The target is the Activator of Hsp90 ATPase homologue 1/2-like C-terminal domain-containing protein from Comamonadaceae.

Target sequence: MTSNTPEFALSLERRLAVPRAAVWRCWTEPALLCQWFCPKPWGVSHADIELHAGGRFFTHMVGPNGEQMPNAGVFLQVEPGRKLVFTDAFVSAWVPSGKAFMVGEITLADAPGGGTHYLARALHWSEADMQQHEAMGFHEGWAAATRQLEELAATL

Starting minibinder: LRGRRRLLSDEEARALLVEAVESGDAEALREVREYNREQREQLARTDPDAAAEFVAKFFADSLRGLR

Modelled complex:
């Protein structure tokens, strides 16, 4: 496994007090993903998840004032129970979207003593895009979503 | 953003972010990021529910970039 340089990445790393399988279900079952993916009071009204390289990863986000934001993308890599890589660079495999912003990378491992070692990364094509994402509140937003993920996973 | 003491409206803050992104000026982006962090921290002390809504809105906006 090699990493590219320069690397324009933002990351969030947590130990979640829930089993890895529960976290995986929350990411991969549309009905569960809709419940946690957006920090409240935003939500997801609909999601399409096809778990394979080139499979669709779609979310329809809705805001408290009737905002509607469809987000289309595809998975680039799926390792069951372990890793998801996805991007907005394609609306379907392999139709370019014209608005590539990031590659998302989610990595799950069993934590010593129980729970899940959770690593979420956003990889960007440029330093400017990475800095834009951070200025818009990557750390706060992804932390809020991850708290919701852990809370949901704990109910499973 | 140097010398600013007043909270910006959401529209004003977004306009400055757009300007910073379009300019490609890393220092301007850093200043916007720092301003937004300070604003969120101040709001969290006085109105935690509004602070949460602020975070959620920017999260939703950020998934598409400034489009």

All structures and binding effects here, however believable, are computed rather than measured.

## Step 1: Near the C-terminus

What happens with A56→G and R64→S in the binder's third helix, plus L66→F in its tail?

Result: A predicted gain. The starting design has no reliable placement on the target, but this variant does. Its F66 ring rests against target F101 and Q132, S64 makes a backbone hydrogen bond to target K99, and G56 grazes target P39 and W42. No single change can take the credit. All three enter the parent sequence, the best design so far, on which the next step builds.

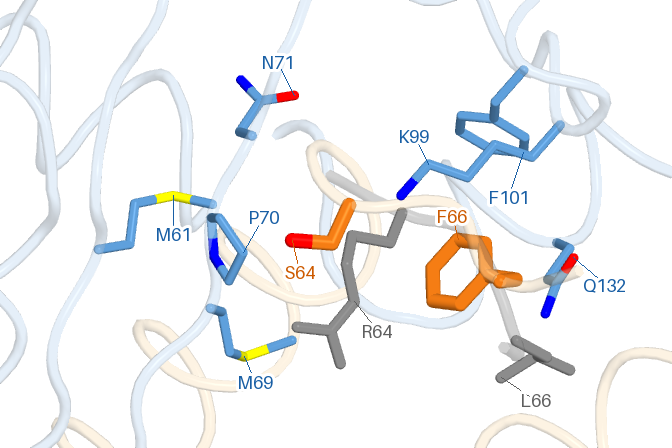
L66→F and R64→S near target M69, K99, F101 and Q132, with old side chains gray, new ones orange and target residues blue. Dashes in these pictures mark polar contacts in a single prediction; the description keeps to bonds found in a majority of the models.

## Step 2: Lysine at 62

How does S62→K in helix 3 fare?

Result: It is less likely to bind, by the model, and is dropped. Binder S62 sits against target H133, whereas the lysine variant cannot be placed with confidence. A long, charged side chain may be hard to fit here.

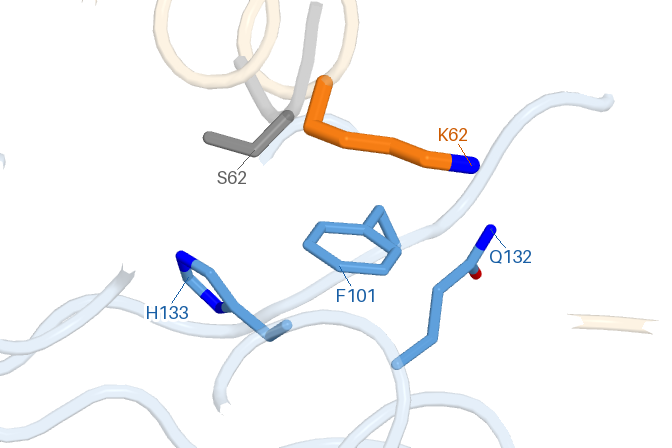
S62→K beside target F101, Q132 and H133.

## Step 3: Across the binder

What about L17→W in helix 1, R40→E in helix 2 and F66→G in the tail?

Result: A large predicted loss, so the parent sequence stays. In the parent, L17 contacts target Q131 and Q132, while R40 forms a salt bridge with target E140 and hydrogen-bonds to the backbone of target A135. The variant has no dependable pose. Glutamate probably repels E140, and glycine removes the F66 ring, but these effects cannot be separated.

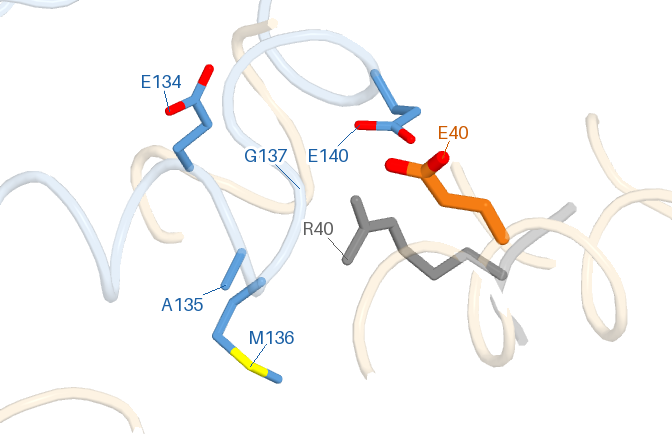
R40→E near target A135 and E140, with the variant laid onto the parent's pose.

## Step 4: Methionine at 60

What does A60→M do in helix 3?

Result: The variant is inferior by the score and is set aside. Binder A60 nestles against target W42, M61 and M69, and with methionine the docking becomes uncertain. These neighbors are hydrophobic, but they may leave room for only a small side chain.

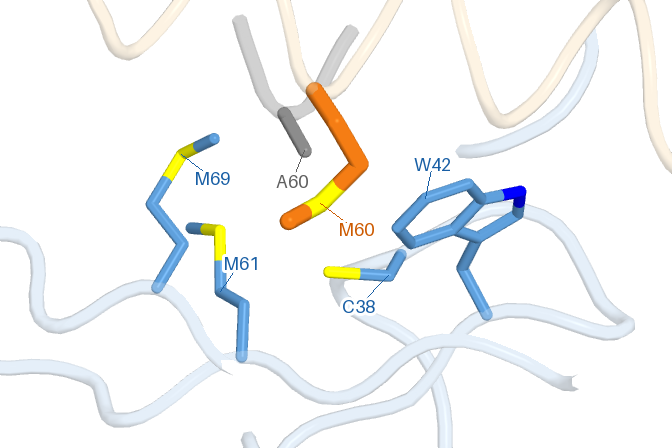
A60→M among target C38, W42, M61 and M69.

## Step 5: Charge at 53

How does the charge reversal E53→R in helix 3 play out?

Result: A predicted loss, and E53 stays. It lies against target P41 and P64, while the arginine variant finds no convincing position. The glutamate has no salt bridge to the target to lose, so the contacts leave the cause unclear.

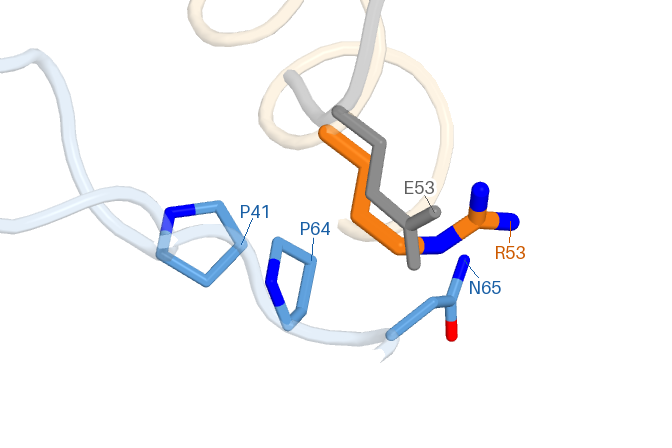
E53→R near target P41, P64 and N65.

## Step 6: Tyrosine at 40

What follows from R40→Y alone, in helix 2?

Result: By the model, binding is less likely, so R40 is retained. Tyrosine cannot reproduce the salt bridge to target E140, and the binder's placement becomes unreliable. Together with step 3, this suggests that the site prefers a positive charge.

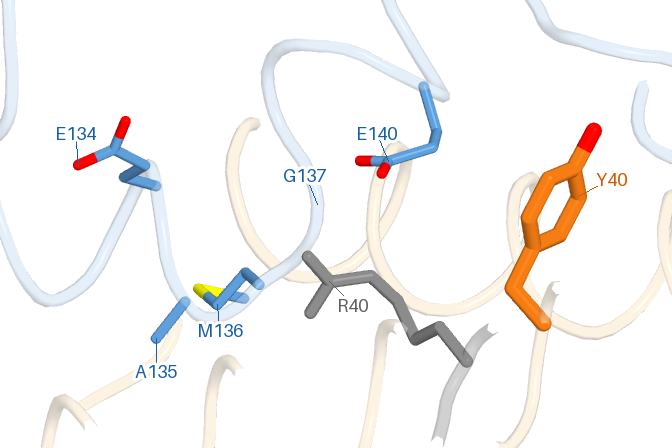
R40→Y beside target A135, M136 and E140.

## Step 7: Three rings and a methionine

What comes of N36→F in helix 2 with A51→Y, K57→Y and D61→M in helix 3?

Result: A large predicted gain, and all four join the parent sequence. Binder position 36 trades a hydrogen bond to the backbone of target A135 for packing against A135 and M136. Y57 keeps the lysine's contact with target W42 and adds target M69, which binder M61 also meets more fully than the aspartate does. Y51 brushes target E140, where alanine has no lasting contact.

Elsewhere, binder L17 and S62 pick up target M136 and V21 reaches target Q132, while binder R14, F59 and A60 give up some packing. Better nonpolar coverage of the target's methionines is a plausible explanation, though no change is tested alone.

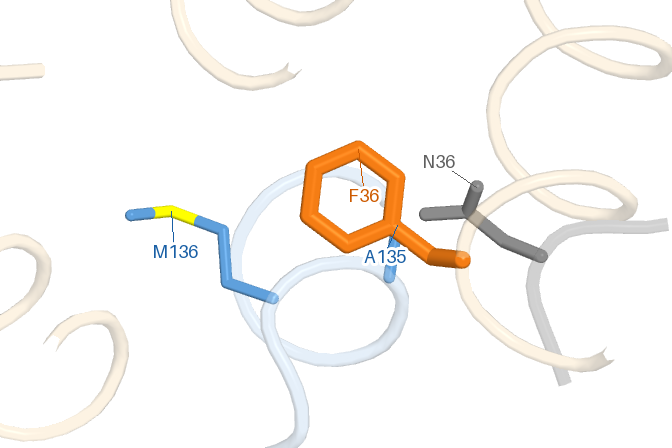
N36→F next to target A135 and M136.

## Step 8: From helix 2 to the tail

How does the binder respond to F36→Y in helix 2, E53→L and L63→A in helix 3, and R67→K in the tail?

Result: It is far inferior by the score, and none of these is kept. The parent's L63 fits against a hydrophobic cluster of target F37, M61 and M102, and its R67 leans on target F101 and Q132. The variant lacks a trustworthy pose. Alanine may leave the cluster uncovered, although the other changes also alter contacting residues.

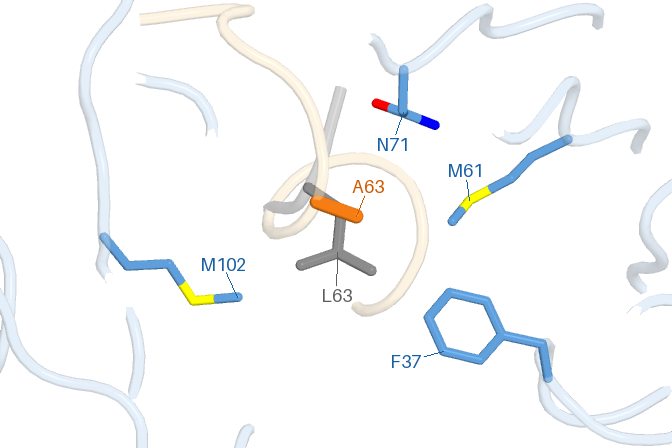
L63→A among target F37, M61, N71 and M102.

## Step 9: Positions 4, 22, 57 and 58

What about R4→P in the opening loop, E22→R in helix 1, and Y57→F and F58→M in helix 3?

Result: This variant is much less likely to bind, by the model, and is discarded. Binder positions 4 and 22 make no stable target contact before or after. Position 57 still meets target W42 and M69, and 58 still meets target M136. Binder L17 loses target Q132 and F36 loses M136, but other contacts form, so the size of the drop is unexplained.

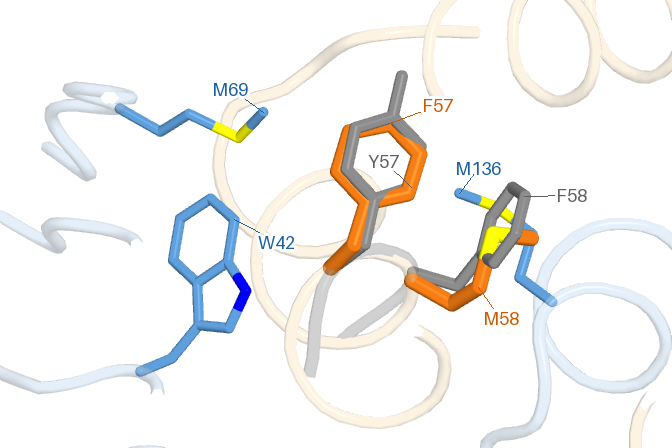
Y57→F and F58→M with target W42, M69 and M136.

## Step 10: Along helix 3

What do A52→G, E53→S and F59→M do together?

Result: A predicted loss leaves the parent sequence unchanged. Binder F59 touches target F37, C38, P39, G141 and W142, of which methionine retains only P39 and G141. G52, like the alanine, merely skims the target. S53 keeps target P41, loses P64 and adds a backbone hydrogen bond to W42. Poorer filling of the ring's site is a likely contributor.

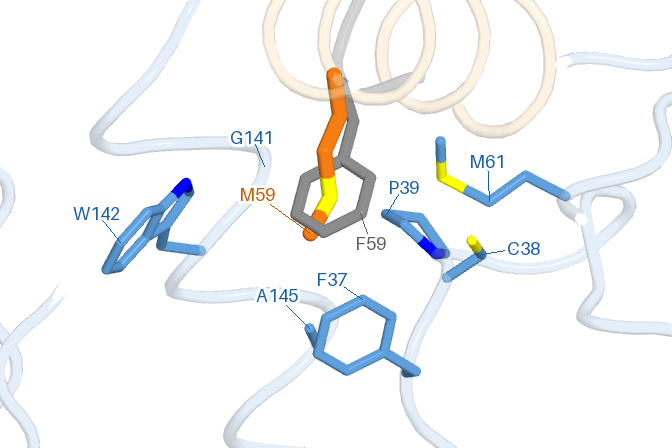
F59→M amid target F37, C38, P39, G141 and W142.

## Step 11: Arginine at 59

And F59→R by itself?

Result: The predicted loss is large, so F59 remains. With arginine replacing this helix 3 ring, the model cannot settle on a bound arrangement. Burying a charge beside target F37 and W142 is probably costly, and both substitutions at 59 are consistent with a preference for an aromatic side chain.

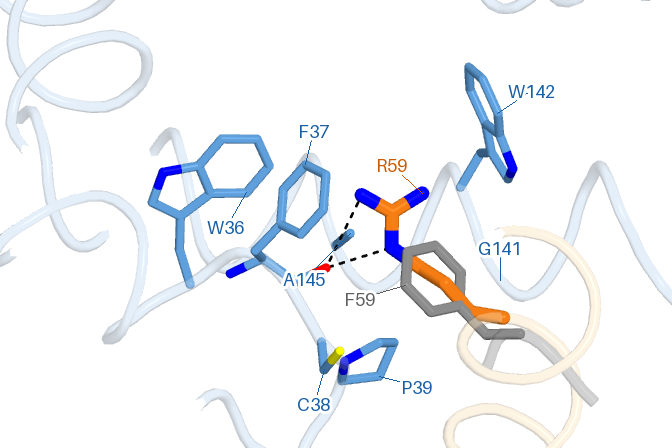
F59→R near target F37, C38, P39 and W142.

## Step 12: A methyl group at 56

What happens when G56→A restores the starting residue in helix 3?

Result: The design is superior by the score and becomes the parent sequence. Alanine packs against target P39 and W42, which glycine only grazes, and it generally stabilizes helices better too. Binder E53 gains a hydrogen bond to target N65, while V55 and Y57 loosen from target P39 and W42, respectively. Step 1 may therefore have improved despite its glycine.

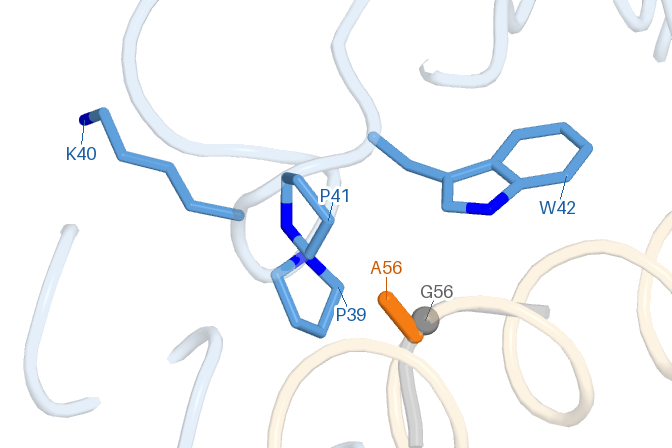
G56→A beside target P39, K40, P41 and W42.

## Step 13: Leucine at 21

What is the effect of V21→L in helix 1?

Result: Binding becomes much less likely, by the model, and valine is kept. Binder V21 contacts target A128 and Q132, but leucine holds only Q132. Its longer, differently branched shape may fit poorly, though that hardly accounts for so large an effect.

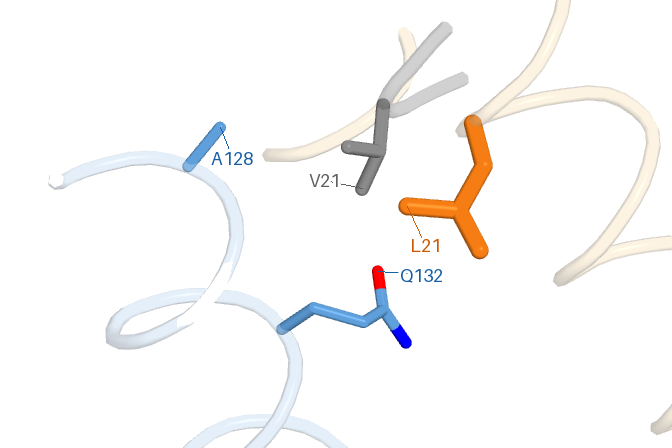
V21→L next to target A128 and Q132.

## Step 14: Size and charge

How do F36→V and R40→E in helix 2 combine with Y57→E and A60→L in helix 3?

Result: They bring a large predicted loss and are left behind. No credible pose remains. The changes shrink a side chain lying on target A135 and M136, reverse the charge facing target E140, replace a ring near target W42 with an acid, and enlarge A60. Earlier steps make positions 40 and 60 reasonable suspects.

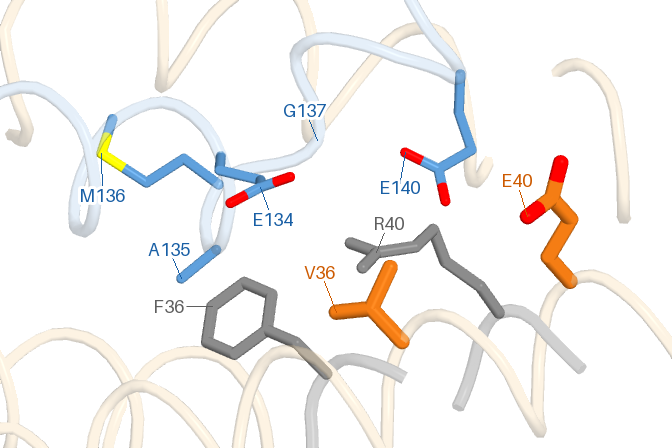
R40→E and F36→V near target A135, M136 and E140.

## Step 15: Helix 3 and the tail

What about E53→S and Y57→W in helix 3, with F66→R in the tail?

Result: By the score, this is far inferior, and the parent sequence stands. Binder W57 sits more firmly on target W42 than tyrosine does. However, S53 loses the hydrogen bond to target N65 and only brushes P41, while R66 gives up the ring's packing on target Q132 and M136. Those losses may outweigh the added contact.

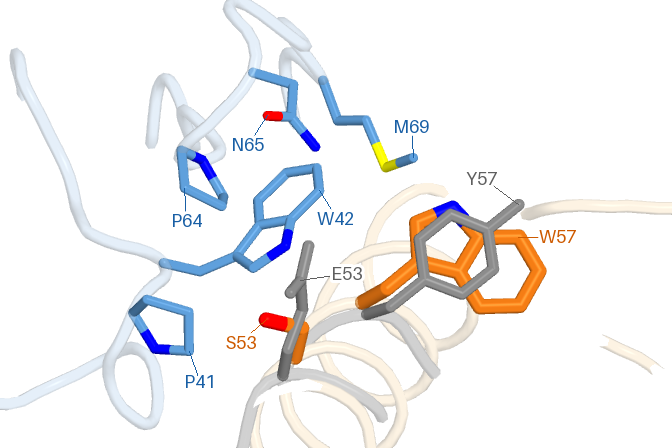
E53→S and Y57→W with target P41, W42, P64 and N65.

## Step 16: Arginine at 35

What does Y35→R do in helix 2?

Result: The variant is more likely to bind, by the model, and the change is kept. Neither side chain makes a persistent target contact. Binder L29 gains packing on target A128 and Q132, while L17 loses target A135 and F36 loses A135 and M136. The effect appears indirect, and the contacts do not reveal its cause.

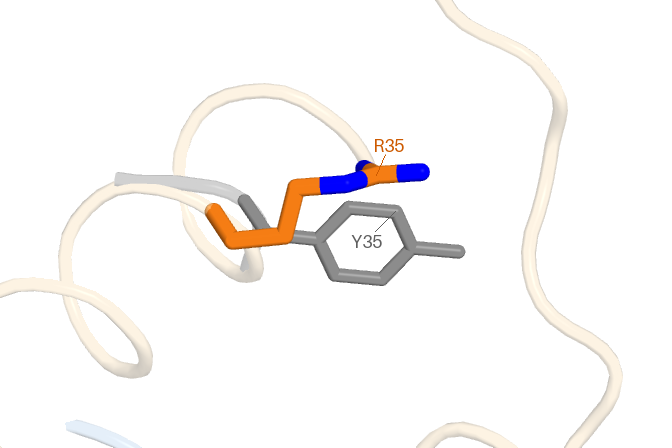
Y35→R, with no target residue close enough to be drawn.

## What the predictions favor

The best design overall comes from step 16 and is far superior to the start by the score: LRGRRRLLSDEEARALLVEAVESGDAEALREVRERFREQREQLARTDPDAYAEFVAYFFAMSLSGFR

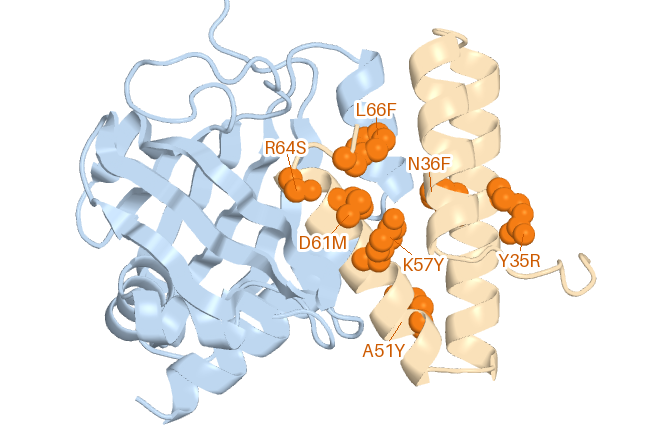
The whole final complex, with the target pale blue, the binder pale orange and side chains that differ from the start as orange spheres.

The predictions favor a largely hydrophobic face on binder helix 3. It carries an aromatic F59 against target F37, P39 and W142, small alanines at 56 and 60 against target W42, and L63 against target F37 and M61. Binder M61 covers target M69, while binder L17, F58, S62 and F66 surround target M136. Several of these are tested only in combination, so their individual importance is less certain.

On the other helices, the model prefers a compact valine at 21 beside target Q132 and a positive arginine at 40 opposite target E140. Binder R33, never varied, adds a salt bridge to target E134.

The predictions argue against extra bulk at 21, 60 or 62, arginine at 53 or 59, and removing the charge at 40. More tentatively, they also disfavor trimming L63 or giving up the ring at 66.